Reading a nanobody interface on YjjG, one mutation at a time

A protein surface that mixes nonpolar side chains with charged groups and exposed backbone poses a chemical problem: a binder must shield the greasy parts from water without stranding polar groups that need partners. The site studied here, on the pyrimidine 5'-nucleotidase YjjG from Flavobacteriia, was such a surface, and the binder was a nanobody. All complexes were models, and every binding outcome was predicted from them rather than measured.

Target sequence: MLAINSLTTLFFDLDHTLWDFETNSAMTFQKIFNEEKINFSLERFIETYSPINHDCWKRYRNNKITHQELRVQRLERTFQALEYSCSPELLDRINQRYVDYLSDFTQLFEGTQQLLFKLGKRYEMHIITNGFDTVQYHKMNNSGLQPFFGKVFTAEGVGFKKPSPQIFEFALNDTGKKASESLMIGDSLEADVEGALNVSMQAIHFNSHGESVHNLCPIVYSMKELERLLL

Starting nanobody: QVQLQESGGGLVQAGGSLRLSCAASGIIISEAYAAWYRQTPGKQRERIAIIHLRGTINYVDSVKGRFTISRDDAKNTMYLQMNSLIPEDTAVYYCNLLAEIGGKIYNFWGRGTQVTVSS

The two are predicted to dock like this:
């Protein structure tokens, strides 16, 4: 059960929590496929890509692969699984264009800006993300999220990834906030929920992509449900 | 109708100071996120200073210690005091209010004011 009366500060994950990564990623690949004239079902590609990309991010978060390996492996594994022959030159162009274009797309989950405005009247708000400084800045700028948040803590900028306690502790210290007055909202059970609970923050699981239910903290599936818990 | 009018831009020598003003009408500035952005040709607008709804102020690193955002609620006006100006501060400066009207979120922008810092 949440202790709402003591809360002063909310920390949000960006991708899959505010910024609709799956939709923006699909739009990015649609643009690339159009430009490269790839005559392959985008729907089939995305269905194969999404779980592979999720696995690559999990391996990166757990220090099993580097950022460079993540960028290459998610595309290689996807085309291999689809048995689609892709020249090394085409693969490099797709990889580079994906990195270049992704943050230009601006889809947020329904009701996000309206909720953040309401929350901003009551709470101080910040971002903790395993993404990268420049990329996350562009996502926030292009999607209009910048005004709502005081600080953005990235794994790259801090030197530690969620669920590591050091990134949460850094964020609390840098904002001058107590864990007992702070709540993490994120889509990852391991990285966001368990990570925050391990440093004595509260948590809400924004379950945007079908993770298993649990009893660690409240689980929400929409901005409306999140609003009911916090307001 | 919401209107934002910037003033105070111009030409200044490096090391000099300027004070920008943004007078708001049709909206209460203290009920909005109030920010200054700047833009150089060929680049996206950059948020450089903001007053959040709860009064917290944040600056981009490149202006911390040199620029001060403030507001005068009685005059419904936001300010940007710019000290120790350098040529890299040359840009068009925009005031911005993000506000809720009738349950919807709106971004309001001024027309911009040119600041030119000569070496």
């Amino acid at each position: 059960m949440l202790a709402i009366n003591s809360l002063t500060t909310l920390f949000f994950d960006l991708d899959h929590t505010l910024w609709d990564f799956e939709t923006n990623s699909a739009m990015t690949f649609q643009k690339i496929f159009n430009e490269e004239k790839i005559n392959f079902s985008l729907e089939r590609f995305i269905e194969t890509y999404s779980p592979i990309n999720h696995d690559c991010w999990k391996r990166y978060r757990n220090n099993k692969i580097t950022h460079q390996e993540l960028r290459v492996q998610r595309l290689e594994r996807t085309f291999q699984a689809l048995e689609y022959s892709c020249s090394p030159e085409l693969l490099d162009r797709i990889n580079q264009r994906y990195v270049d274009y992704l943050s230009d797309f601006t889809q947020l989950f329904e009701g996000t800006q309206q909720l953040l405005f309401k929350l901003g009247k009551r709470y101080e708000m910040h971002i903790i993300t395993n993404g990268f400084d420049t990329v996350q800045y562009h996502k926030m700028n292009n999607s209009g999220l910048q005004p709502f948040f005081g600080k953005v803590f990235t794994a790259e900028g801090v030197g530690f990834k969620k669920p590591s306690p050091q990134i949460f502790e850094f964020a609390l210290n840098d904002t001058g906030k107590k864990a007992s007055e702070s709540l993490m909202i994120g889509d990852s059970l391991e990285a966001d929920v368990e990570g925050a609970l391990n440093v004595s923050m509260q948590a809400i699981h924004f379950n945007s992509h079908g993770e298993s239910v649990h009893n660690l903290c409240p689980i929400v599936y929409s901005m409306k449900e999140l609003e009911r818990l916090l307001l | 109708q919401v209107q934002l009018q910037e003033s105070g831009g111009g030409l200044v020598q490096a090391g000099g100071s300027l004070r920008l003003s943004c007078a708001a009408s049709g909206i209460i500035i203290s009920e909005a996120y109030a920010a200054w952005y700047r833009q150089t040709p060929g680049k996206q607008r950059e948020r450089i200073a903001i007053i959040h709804l709860r009064g917290t102020i944040n600056y981009v690193d490149s202006v911390k210690g040199r620029f001060t955002i403030s507001r005068d609620d009685a005059k419904n006006t936001m300010y940007l005091q710019m000290n120790s100006l350098i040529p890299e501060d040359t840009a068009v400066y925009y005031c911005n209010l993000l506000a809720e009207i009738g349950g919807k979120i709106y971004n309001f922008w001024g027309r911009g004011t040119q600041v030119t810092v000569s070496s």

Residues are numbered sequentially along each chain, not by an antibody scheme. Each variant was built on, and compared with, the best design so far, called the baseline.

1. The first variant combined Y33P in CDR1 with N58D in CDR2. The nanobody's Y33 had rested against target F117, P147 and F148, and its N58 against target G150. One would expect this variant to bind more weakly than the baseline. P33 only grazed F117 and P147, D58 stayed against G150, and the nanobody's R54 lost contact with target G120. Removing an aromatic ring from a nonpolar patch was a plausible cause, although proline's backbone constraints or the new negative charge could also have contributed.

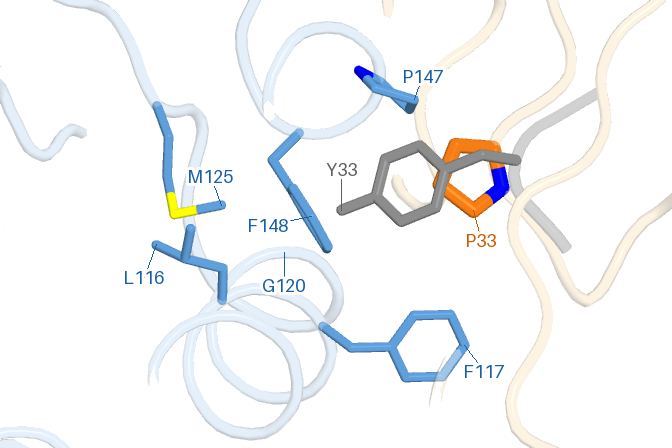
Y33P near target F117, P147 and F148, with the old side chain in gray, the new one in orange and target residues in blue. Only one of the repeated predictions is pictured each time, with dashes for its possible hydrogen bonds; a bond that most other predictions lack is treated as absent in the text.

2. Next came L98Y and E100Y, both in CDR3. L98 had touched target F117, P147 and F148, while E100 had lain against F117. The pair left predicted binding essentially unchanged and was not kept. Y98 preserved the leucine's contacts and added hydrogen bonds to target Q113 and the backbone of G144, and Y100 lay against Q114 and F117. However, the nanobody's L53 lost target F117 and its I105 lost Q114, so the gains may have been offset by these losses.

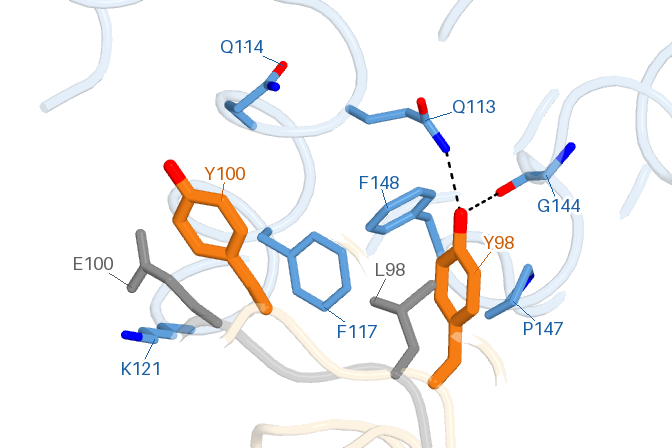
L98Y and E100Y, shown with target Q113, Q114, F117, G144, P147 and F148.

3. Y33R replaced the ring that sat on target F117, P147 and F148 with a flexible, positively charged side chain. Here predicted binding went down sharply, and the mutation was discarded. The model offered no reliable bound arrangement, so no new contacts could be read. A likely explanation was that this nonpolar patch could not compensate a charged group for the water it would give up.

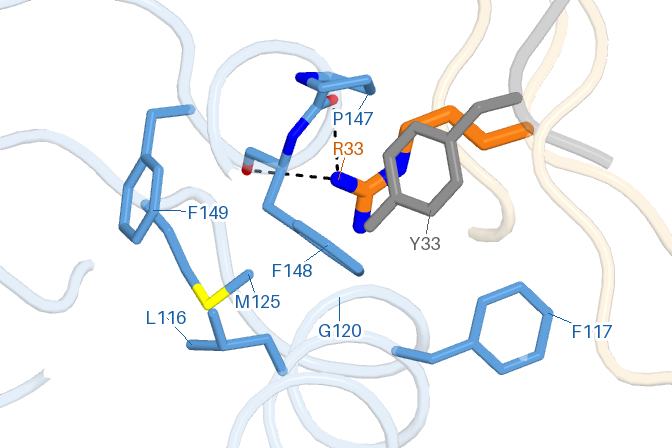
Y33R, shown with target F117, P147, F148 and their neighbors.

4. L98V and E100D each shortened a CDR3 side chain by one carbon. The leucine had contacted target F117, P147 and F148, and the glutamate F117. The change seemed to help predicted binding, and this variant became the baseline. V98 touched only P147, while D100 remained on F117. The thinner set of contacts did not explain the gain, and neither mutation could be credited alone.

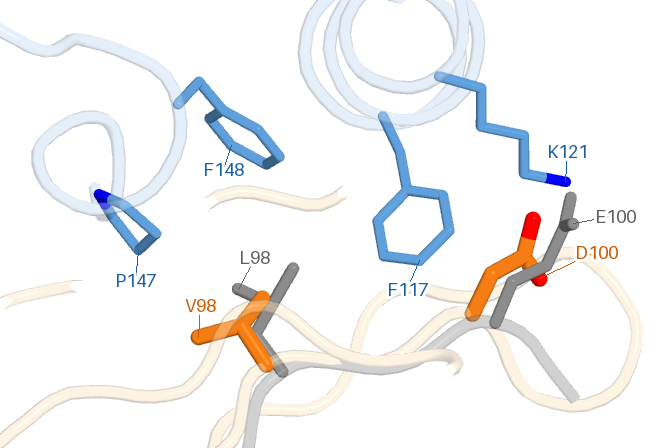
L98V and E100D, shown with target F117, K121, P147 and F148.

5. R54S in CDR2 was paired with V98I. R54 had stretched along target G120, K121, R122 and Y123, hydrogen bonding to the backbone of R122, and V98 had touched P147. Checked in silico, the combination looked like a downgrade. I98 still met P147, but S54 merely brushed G120. Serine was probably too short to cover that stretch of the target, though the isoleucine's share of the loss was not isolated.

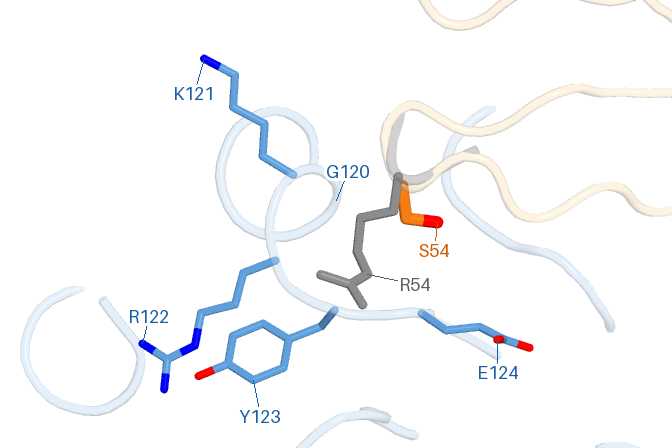
R54S beside the target segment from G120 to E124.

6. T56N altered a CDR2 residue that had only just reached target E124. One would expect the T56N variant to bind more tightly than the baseline, which it therefore replaced. N56 settled against E124. Asparagine carries its polar group farther from the backbone than threonine does, which probably made it a better partner for the carboxylate.

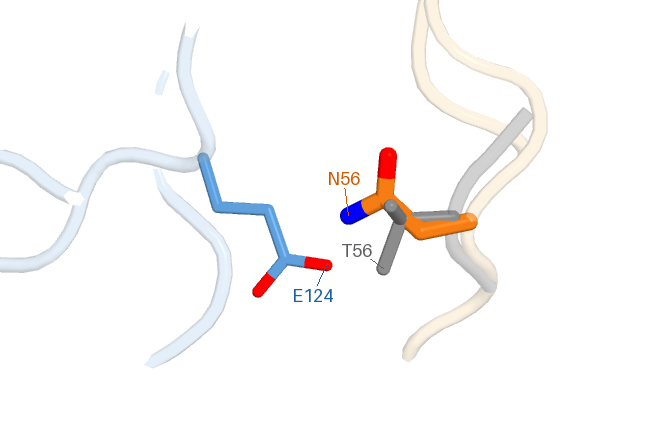
T56N beside target E124.

7. R54K exchanged one long, positive side chain for another where arginine had spanned target G120 through Y123. The mutation left predicted binding about where it was, so arginine stayed. K54 lay against R122 and Y123, and a backbone-to-backbone hydrogen bond with G120 appeared while the bond to R122 was lost. Together with the serine variant, this suggested that reach mattered more than arginine's particular head group.

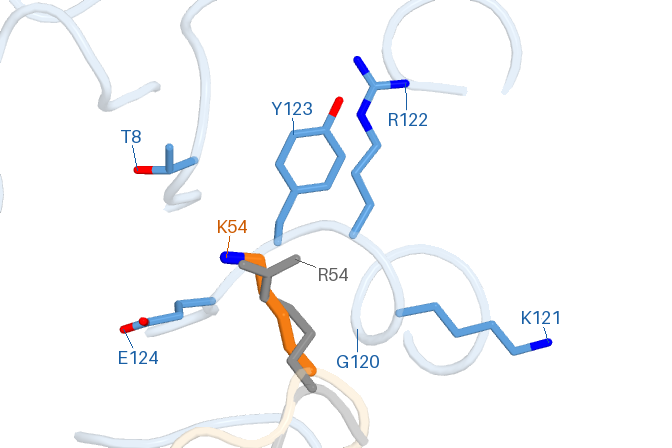
R54K, shown with target G120, K121, R122, Y123 and E124.

8. I105S put a small polar residue in CDR3, where isoleucine had leaned on target Q113, Q114 and F117. For this variant, predicted binding went down. S105 made only glancing contact with Q113, F117 and F148, and the nanobody's R54 again lost target G120. The serine probably offered too little nonpolar surface to cover this side of F117.

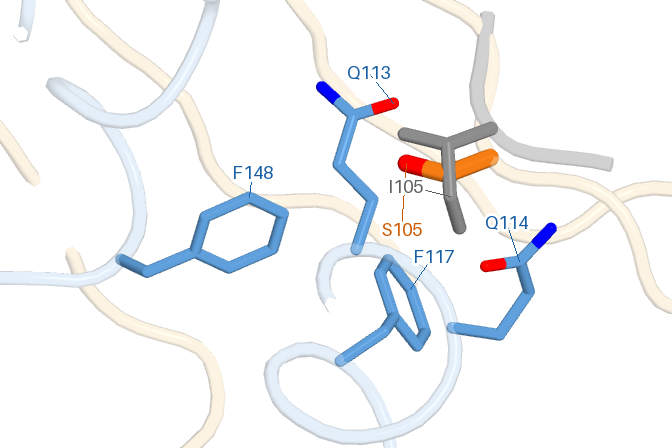
I105S, shown with target Q113, Q114, F117 and F148.

9. I50K and L53R introduced positive charges into CDR2. I50 had rested on target P147, and L53 on F117, G120 and K121. The change seemed to hurt predicted binding badly. K50 hydrogen bonded to the backbone of P147 and R53 to that of F117, but R53 also lay against target K121, bringing like charges together. Elsewhere, the nanobody's Q44 lost target H138 and its H52 lost F149. Repulsion and the loss of nonpolar packing probably outweighed the new hydrogen bonds, although the blame could not be divided between the mutations.

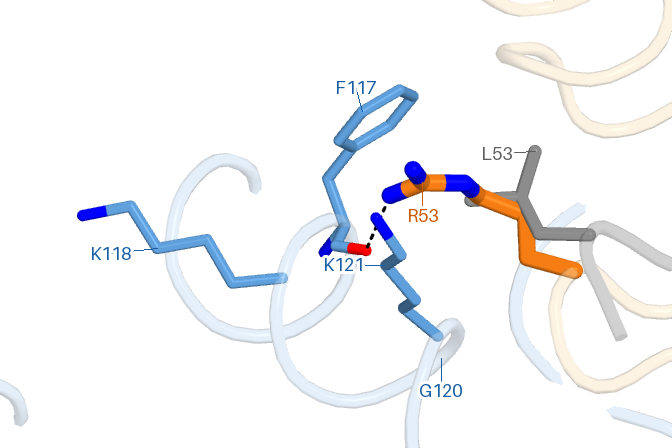
L53R, shown with target F117, K118, G120 and K121.

10. I105V trimmed one carbon from the side chain that contacted target Q113, Q114 and F117. Checked in silico, it looked like a wash, and isoleucine was retained. V105 reached the same residues. Unlike serine, valine apparently kept enough branched, nonpolar surface for the position.

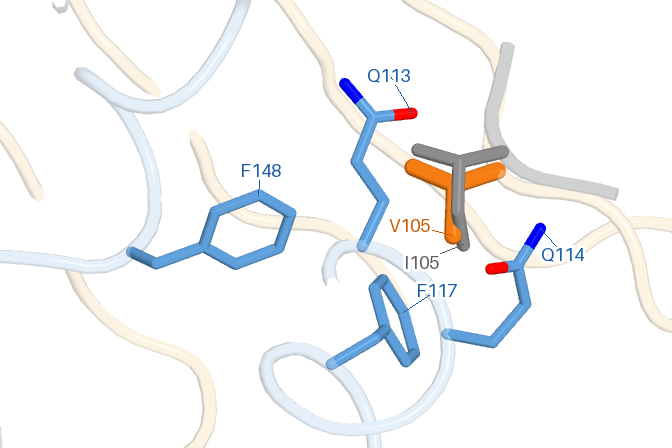
I105V, shown with target Q113, Q114, F117 and F148.

11. N56F placed an aromatic ring where asparagine had met target E124. One would expect this variant to hold the target more weakly than the baseline did. F56 still lay against E124, while the nanobody's R54 lost target G120. A phenyl ring cannot donate a conventional hydrogen bond to a carboxylate, and its bulk may also have disturbed the loop.

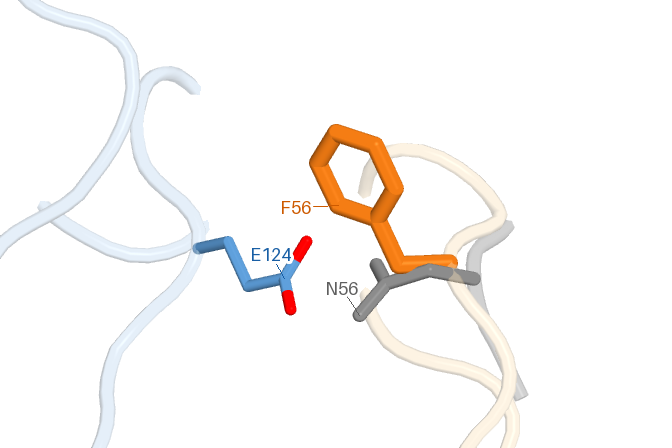
N56F beside target E124.

12. N58F introduced an aromatic ring farther along CDR2, where asparagine had touched only target G150. The mutation strengthened predicted binding and was carried into the baseline. F58 spread across target E124, H126, G150 and K151, although the nanobody's N56 no longer packed against E124. The ring probably benefited from a broad platform formed by the histidine, the glycine and the hydrocarbon portions of the charged side chains.

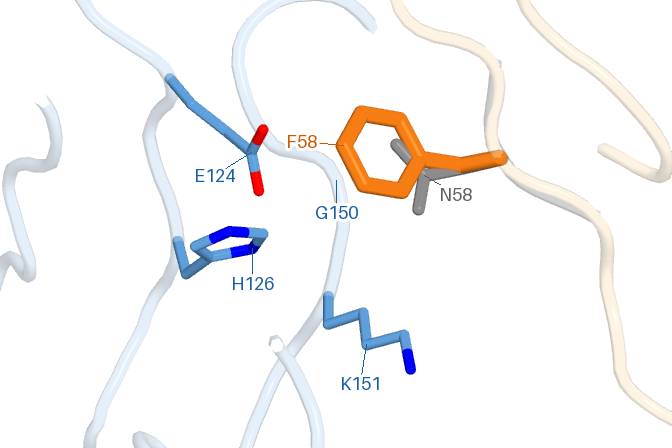
N58F, shown with target E124, H126, G150 and K151.

13. A99G removed the methyl group from a CDR3 residue that had scarcely reached target F117. In the prediction, binding stayed put, and alanine was kept. G99 was equally marginal against F117, suggesting that the methyl had contributed little to the interface.

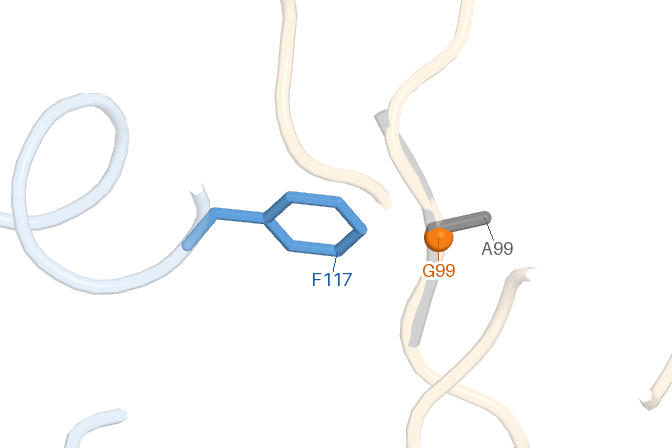
A99G near target F117.

14. I105V was tried again, now on the baseline containing F58, with I105 still against target Q113, Q114 and F117. The change seemed to do little or nothing to predicted binding and was not adopted. Valine once more preserved those contacts, so the extra carbon appeared dispensable in both backgrounds.

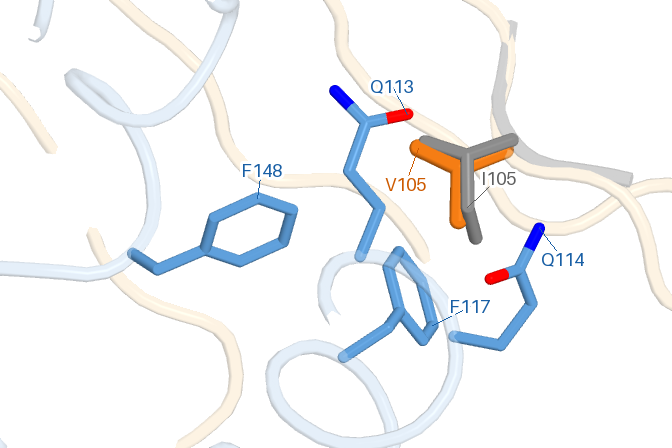
I105V, drawn with target Q113, Q114, F117 and F148.

The best design overall came from variant 12 and carried T56N, N58F, L98V and E100D. It was predicted to bind far better than the starting nanobody, with a confidently modeled interface in which N56 hydrogen bonded to target E124.

Final nanobody: QVQLQESGGGLVQAGGSLRLSCAASGIIISEAYAAWYRQTPGKQRERIAIIHLRGNIFYVDSVKGRFTISRDDAKNTMYLQMNSLIPEDTAVYYCNLVADIGGKIYNFWGRGTQVTVSS

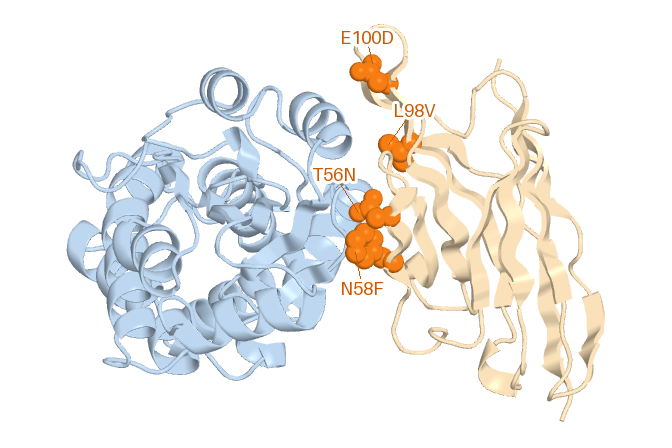
The whole final complex, with the target in pale blue, the nanobody in pale orange and side chains that differ from the start as orange spheres.

The predictions favored nonpolar cover over target F117, P147 and F148, supplied by the nanobody's aromatic Y33, aliphatic I50 and L53, and isoleucine or valine at 105. In CDR3, they preferred the compact V98 and D100 as a pair. In CDR2, they favored a long arginine or lysine at 54 along target G120 to Y123, an amide at 56 beside E124, and an aromatic ring at 58 over H126, G150 and K151. The framework's Q44, R45 and R47 added hydrogen bonds in the final model, though none was varied.

The predictions argued against arginine at nanobody position 33, positive charges at 50 and 53 together, serine at 105 and phenylalanine at 56. Proline at 33 and serine at 54 were also suspect, but were tested only alongside other mutations. Extra hydrogen bonds alone did not ensure better predicted binding, and the favored designs matched each side chain's size and polarity to the patch it faced.